# Substitutions in a minibinder designed against a Clostridium LytTR family protein

Target, from a Clostridium LytTR family DNA-binding domain-containing protein: MINCKVIDDNIVKIIEKLRVDENIITGVKNSKVHIIKPENVLYFESVDKRTFIYNKEEVYESNLRLYEIEDKFSAYHFFRASKSTIINISKISVINTVIGGRV

Starting binder, 74 residues: MEKRRIKKLLKTLENILEELLESEPKPGKRWLTIYFDDNGEPPEYPNPRFRLEIRFDIEIIEEFIEFLKKLLKQ

Folding the sequences together gives this model.
């Protein structure tokens, strides 16, 4: 005799905990879904309507657009640096510039 | 993120803004190169994922500065 109601309730509770944990980012690599901590992202880049997530080790593809990332993760130090790029301020070590005509 | 690091970035960006405002318009392209790491140095092995180049103008520098100033107020 199997109690499917108990199993279903546990699965629902697990899903609800994942939804409450809005402080994770999912990304795809090699057809596998990975859970990524937002604080570990270096930057996001949009290329040809596809959004890519860069951390120190890997590149993943997100199902979110850059404006959705801005909205969902507004508590993180993500700055929209261009139409195609969001950077993580917390991961910047150095900023340099090249201005034409400088010696 | 430590306020000391935010202030360091602010100083860098404010220096860039001052230079842009004091310079005559130039025909060359203007790029920010952003390195990612907490060490204050570029990564030992240059990896394109650790180095990002962004076109910039005065407006984006001003927006960047405002963003950092808001972080300091938190």
């Amino acid at each position: 005799m199997i109690n499917c109601k108990v199993i279903d309730d546990n699965i629902v509770k697990i899903i609800e905990k994942l939804r409450v944990d809005e402080n994770i980012i999912t990304g795809v690599k090699n057809s596998k879904v990975h859970i990524i901590k937002p604080e570990n992202v270096l930057y996001f880049e949009s290329v040809d309507k596809r959004t890519f997530i860069y951390n120190k080790e890997e590149v993943y593809e997100s199902n979110l657009r850059l404006y959705e990332i801005e909205d969902k993760f507004s508590a993180y130090h993500f700055f929209r640096a261009s139409k195609s790029t969001i950077i993580n301020i917390s991961k910047i070590s150095v900023i340099n510039t090249v201005i034409g005509g400088r010696v | 993120m430590e306020k000391r690091r935010i202030k360091k970035l602010l100083k860098t960006l404010e220096n860039i803004l001052e230079e842009l405002l004091e310079s005559e318009p130039k025909p060359g392209k203007r790029w920010l190169t952003i390195y990612f790491d907490d060490n204050g140095e570029p990564p030992e092995y240059p990896n394109p994922r650790f180095r990002l180049e962004i076109r910039f103008d005065i407006e984006i520098i001003e927006e960047f500065i405002e963003f950092l100033k808001k972080l300091l107020k938190q």

The site centered on the target's S93–V98 strand, which paired with the binder's first strand. Beside it lay a largely hydrophobic target surface, including L42, Y43, F79, I87, I89, I92 and I95, covered by the binder's strands and two helices. All structures and outcomes here were predicted by computation, and none was measured.

Each candidate was built on the incumbent, the best design so far, and compared with it. Substitutions came in groups, so individual effects could only be inferred. Residues belong to the binder unless marked as the target's.

## 1. D38N, L52Q, F56A

This candidate scored level with the starting design, which remained the incumbent. Loop residue N38 reached target K56, and Q52, in the second strand, kept target Y43 while adding T85. A56 gave up a marginal loop contact. R49 gained hydrogen bonds as Y35 and D37 lost some, so the changes may have canceled.

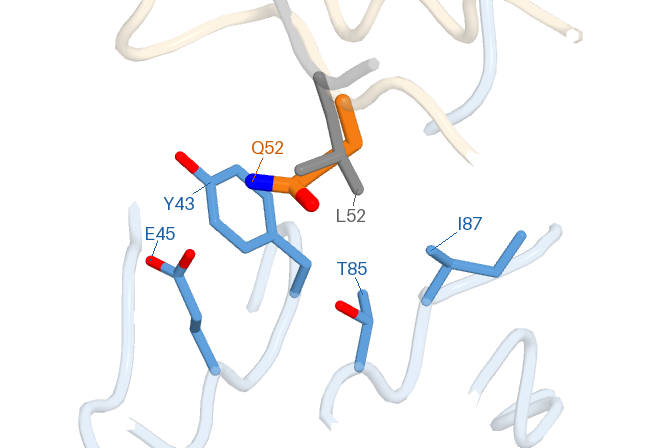
L52Q near target Y43, T85 and I87, with the old side chain gray, the new one orange and target residues blue. These views use one predicted model apiece and draw its polar contacts as dashes; the text follows the consensus of the predictions, so the two can differ.

## 2. K26T, F50Y, E63F

The predicted effect was negative. Y50 lay against target L42 and K56 as phenylalanine had, and F63, in the second helix, still met target F79. T26 only grazed target G100. Apart from a lost hydrogen bond between Y35 and target S93, the contacts offered little explanation.

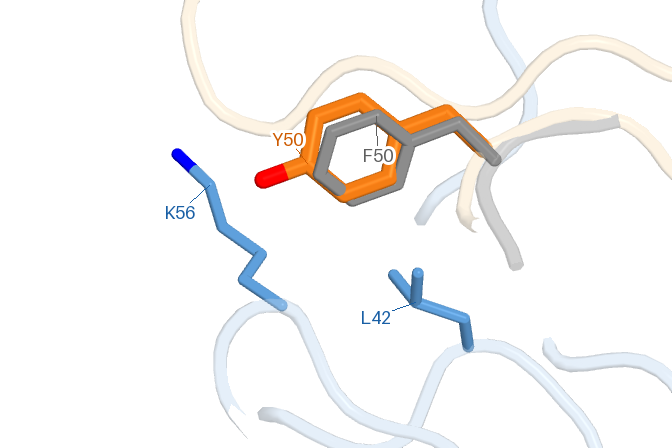
F50Y beside target L42 and K56.

## 3. T33S, D37Y, E41A

These substitutions came out far behind in the prediction. S33 kept its strand pairing, and A41 lost a faint contact. Y37, just past the first strand, settled against target S93 and V94, giving up the backbone bond to target K91. The binder shifted, and R5 lost its bonds to the target backbone. A bulky ring may have fitted this loop poorly.

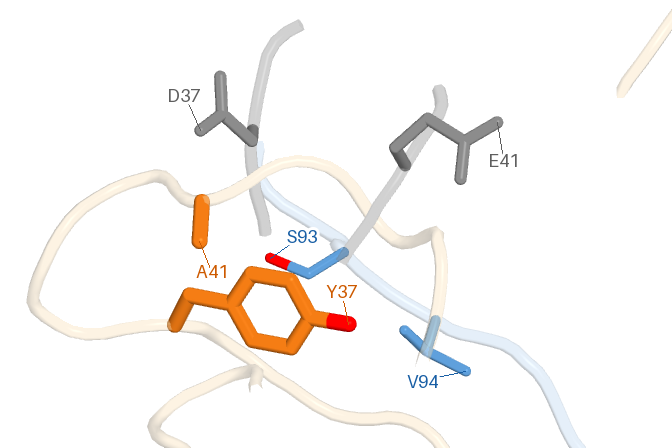
D37Y and E41A near target S93 and V94, with the old binder laid onto the new pose.

## 4. L9A, Y35F, R49M

The calculation strongly disfavored this candidate. In the first helix, L9 had rested on target I95, which alanine scarcely reached. F35 kept the strand pairing but lost an additional bond to target S93, while loop residue M49 added target E58 and V59. R5 also released target S90. Reduced hydrophobic cover at position 9 was a plausible cause.

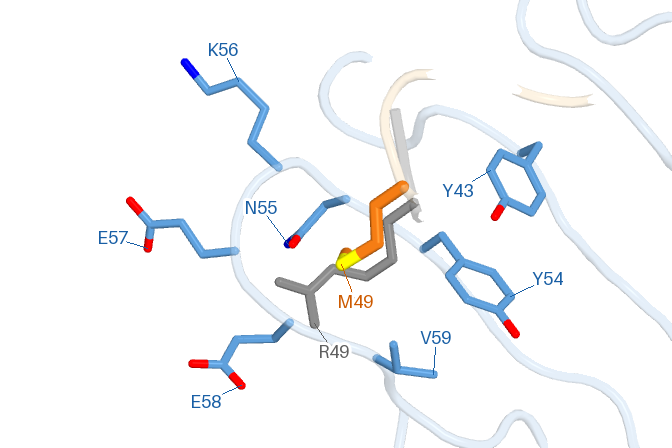
R49M among target residues including Y54, E58 and V59.

## 5. L9K, E19A, F64Y

This candidate scored far below the incumbent. No reliable binding arrangement was predicted, so new contacts could not be assigned. Previously, L9 had touched target I95, E19 target I99, and F64 target F79, I87, I89 and I95. Burying a charge and a hydroxyl among such nonpolar side chains would probably be costly.

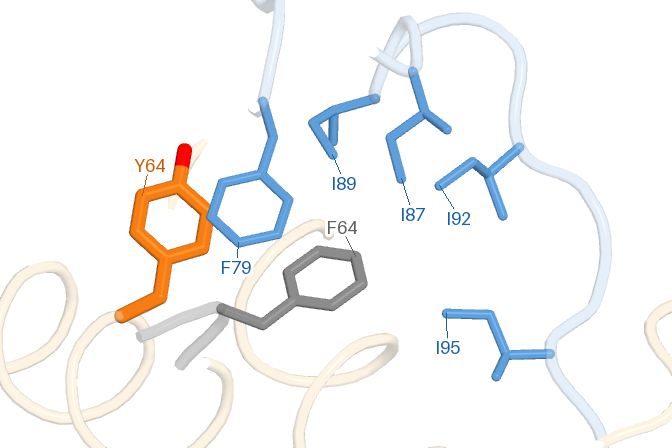
F64Y near target F79, I87, I89 and I95, with the variant laid onto the earlier design's pose.

## 6. L9A, F36M, F50I

The predicted effect was strongly negative. A9 lost target I95. At the end of the first strand, M36 retained target L42, K91 and I92 but lost Y43 and I87, and I50 lost target K56. Several hydrophobic contacts thinned together, and each replacement of L9 had now accompanied a large decline.

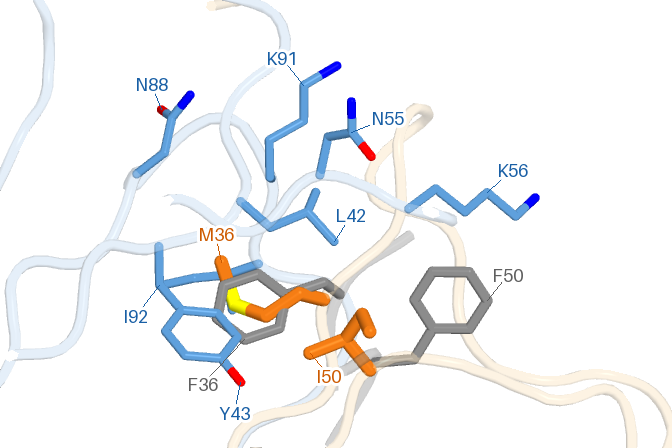
F36M and F50I near target L42, Y43, K56, K91 and I92.

## 7. R5K, F50I, L71T

The prediction was essentially unchanged, and the incumbent stayed. K5 reproduced arginine's hydrogen bonds to the backbone of target S90 and I92. I50 held both target L42 and K56, and T71 still met target H77. This tolerance suggested that F50I had not driven the previous decline.

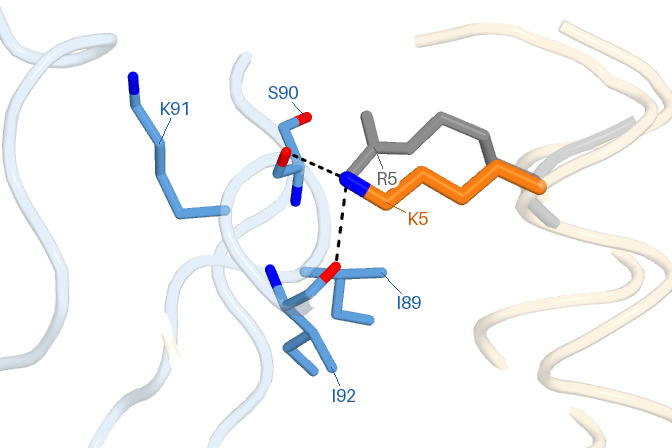
R5K near target S90 and I92.

## 8. T12I, F67M, L71F

This set came out behind. In the second helix, F67 had spanned target H77, F78, F79 and I89, whereas methionine reached only F79 and I89. Neither I12, still marginal against target I95, nor F71, still on target H77, added a partner. A broad ring probably suited position 67 better than a flexible chain.

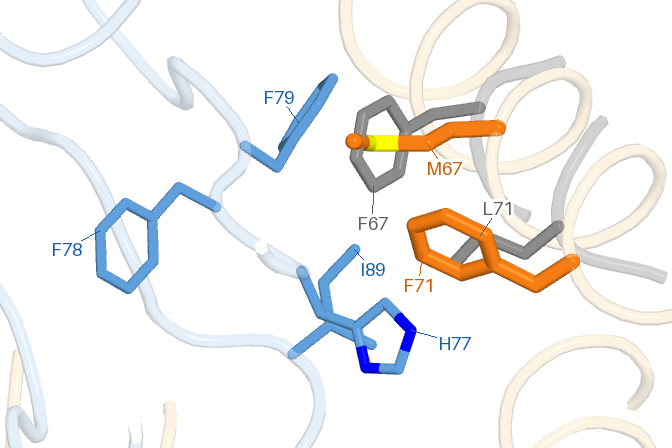
F67M and L71F beside target H77, F78, F79 and I89.

## 9. M1E, T12V, F56Q

The calculation disfavored these substitutions. The N-terminal methionine had rested on target I89 and S90, and glutamate made no lasting contact. V12 fitted more closely against target I95, while Q56 only brushed target T97. E2 gained a hydrogen bond, but W31 and I34 lost contacts along the first strand, which may have mattered more.

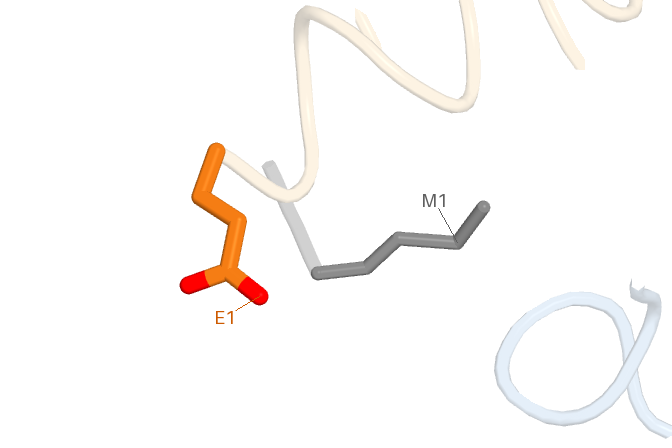
M1E, with the old binder laid onto the new pose and no target residue close enough to be drawn.

## 10. T33V, I54M, E63R

The predicted effect was positive, and this candidate became the incumbent. V33 preserved the backbone pairing with target N96 and added contact with V98; valine suits a strand and replaces threonine's hydroxyl with a methyl group. M54 turned a marginal approach to target A81 into steady contact. R63 stayed on target F79 and hydrogen-bonded to the backbone of R80 and A81. Arginine can donate to backbone carbonyls, which glutamate cannot. These gains apparently outweighed losses at W31, Y35 and F64.

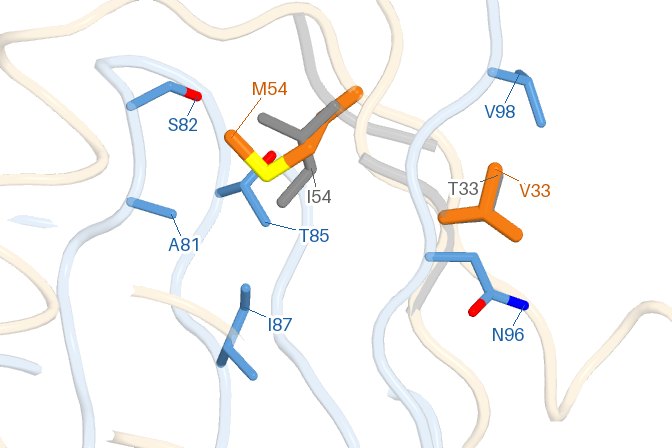
T33V and I54M near target A81, N96 and V98.

## 11. V33Y, R63V, L71Y

This candidate fell far behind the new incumbent. Y33 kept the pairing and lay against target N96 and V98, and Y71 stayed on target H77. V63 still touched target F79 but could not make arginine's hydrogen bonds. Their loss, with weakened contacts at M1 and F67, probably contributed.

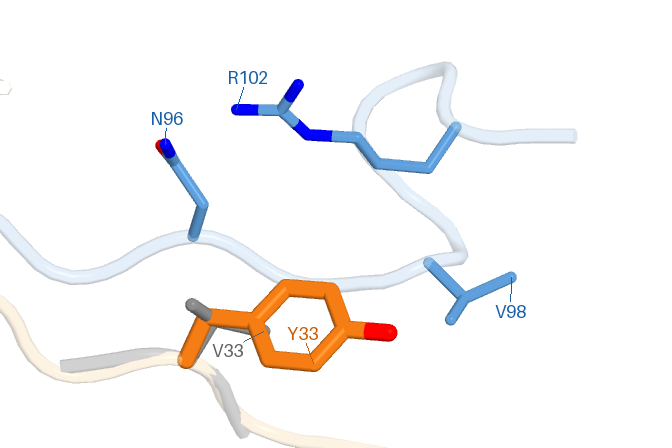
V33Y beside target N96, V98 and R102.

## 12. Y35H, R63Y, L68M

The calculation again favored the incumbent. H35 maintained the pairing and regained a bond to target S93, and M68, in the second helix, reached target I89. Y63 met target F79 without bonding to R80 or A81. Contact with F79 alone therefore seemed an inadequate substitute for those bonds.

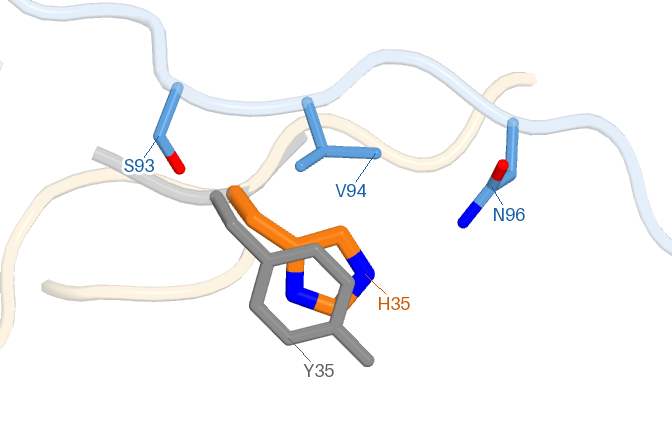
Y35H beside target S93, V94 and N96.

## 13. R5K, L32V, F36L

The predicted effect was neutral, so none was kept. K5 again preserved the bonds to target S90 and I92. In the first strand, V32 loosened its contact with target I95, and L36 lost target I87 but retained L42, Y43, K91 and I92. Added hydrogen bonds at Y35 and D38 may have compensated.

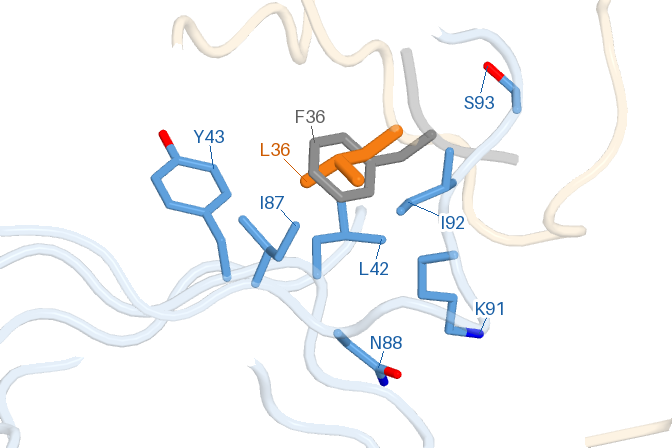
F36L among target L42, Y43, I87, K91 and I92.

## 14. P27N, G28A, F50P

This candidate tied with the incumbent and was not adopted. Loop positions 27 and 28 had only skimmed target I99; A28 still did, and N27 did not. P50 retained target L42 but lost K56, indicating that an aromatic ring was dispensable there.

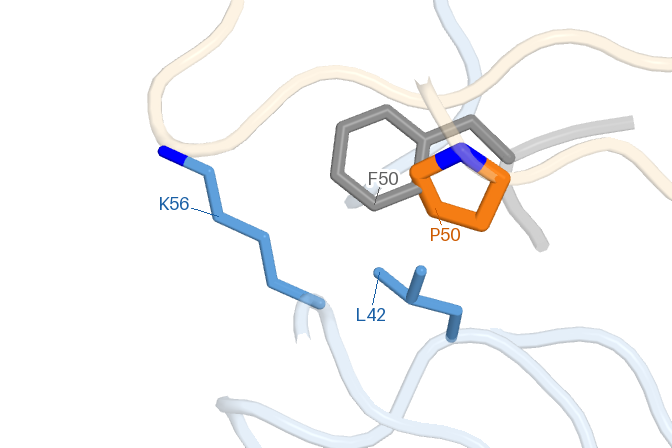
F50P beside target L42 and K56.

## 15. D37S, F50P, L68V

These substitutions came out ahead and were carried forward. S37 kept the backbone bond to target K91, P50 touched both target L42 and K56, and V68 gave up a faint contact with target I89. Elsewhere, I34 gained target I95 and L52 gained target T85. Serine and proline may have settled their loops and improved nearby packing, although F50P had brought no net gain in its previous combination.

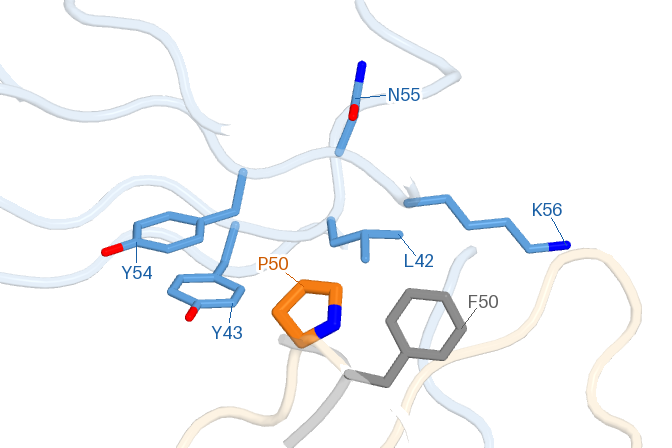
F50P near target L42, Y43 and K56.

## 16. K29I, E53D, F56L

This candidate scored below the updated incumbent. I29 kept the backbone pairing with target G100. In the second strand, the shorter D53 largely withdrew from target V103, and L56 likewise receded from target T97. Both side chains appeared to have lost useful reach.

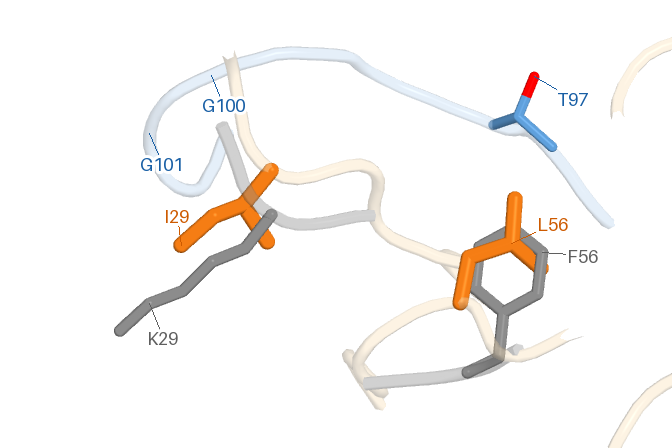
K29I and F56L near target T97, G100 and G101.

## 17. Y35D, F36M, E41G

The predicted effect was negative. D35 preserved the pairing but lost tyrosine's contact with target V94. M36 lost target Y43, as it had before, whereas the tolerated leucine had kept it. G41 retained its backbone bond to target S93. Lost side-chain packing was the likelier explanation.

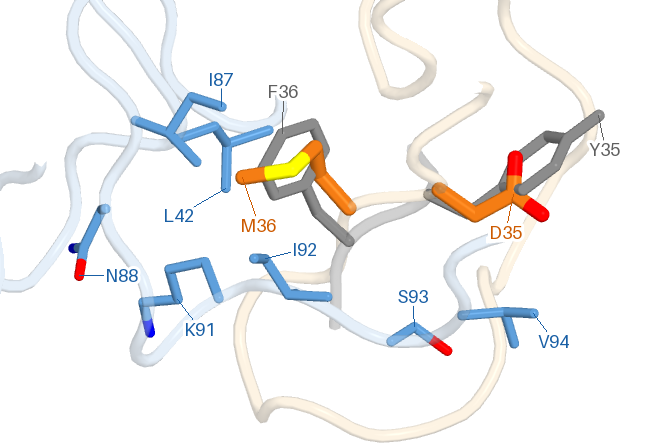
F36M and Y35D near target L42, I87, I92 and V94.

## 18. R4E, R30Q, S37G

The calculation disfavored this set. Position 4 remained away from the target, Q30 stayed marginal to target V98 and I99, and G37 kept the bond to target K91. The contacts did not explain the result; glycine's flexibility or the lower positive charge may have contributed.

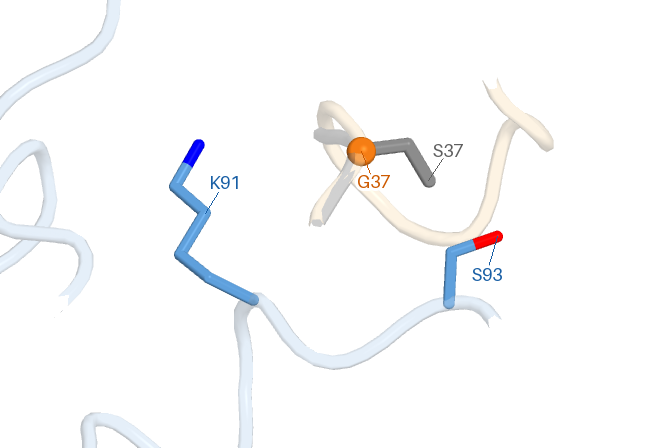
S37G near target K91 and S93.

## The best design

Candidate 15 was best overall, with a confidently predicted interface. It scored above the starting design and carried T33V, D37S, F50P, I54M, E63R and L68V.

Final binder: MEKRRIKKLLKTLENILEELLESEPKPGKRWLVIYFSDNGEPPEYPNPRPRLEMRFDIEIIERFIEFVKKLLKQ

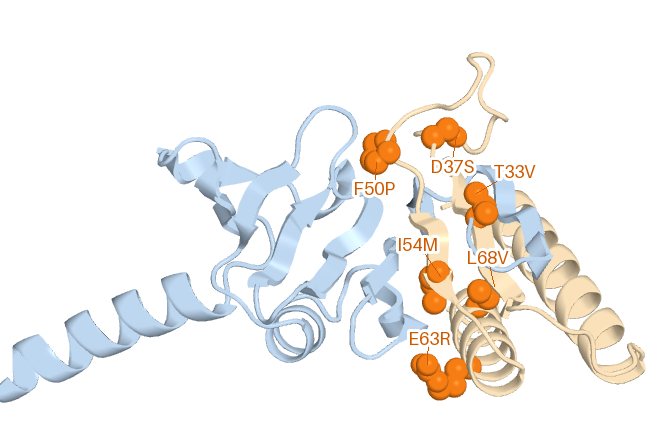
The final complex, with the target pale blue, the binder pale orange and side chains that differ from the start as orange spheres.

## What the target wants from a binder

The predictions favored a strand paired along target S93–G100, with valine at 33, tyrosine at 35 over target V94, and serine at 37 beside target K91. They favored hydrophobic cover from L9, I34, F64 and F67 across target F79, I89, I92 and I95, and phenylalanine or leucine at 36 against target L42 and Y43. Hydrogen-bond donors suited the exposed target backbone: arginine or lysine at 5 for S90 and I92, and arginine at 63 for R80 and A81. M54 supplied contact with target A81, while position 50 accepted isoleucine or proline.

Disfavored combinations included those with alanine or lysine at 9, tyrosine at 64, methionine at 36 or 67, tyrosine or glycine at 37, aromatic residues at 71, or replacement of R63. None was tested alone, so these remain inferences from grouped predictions.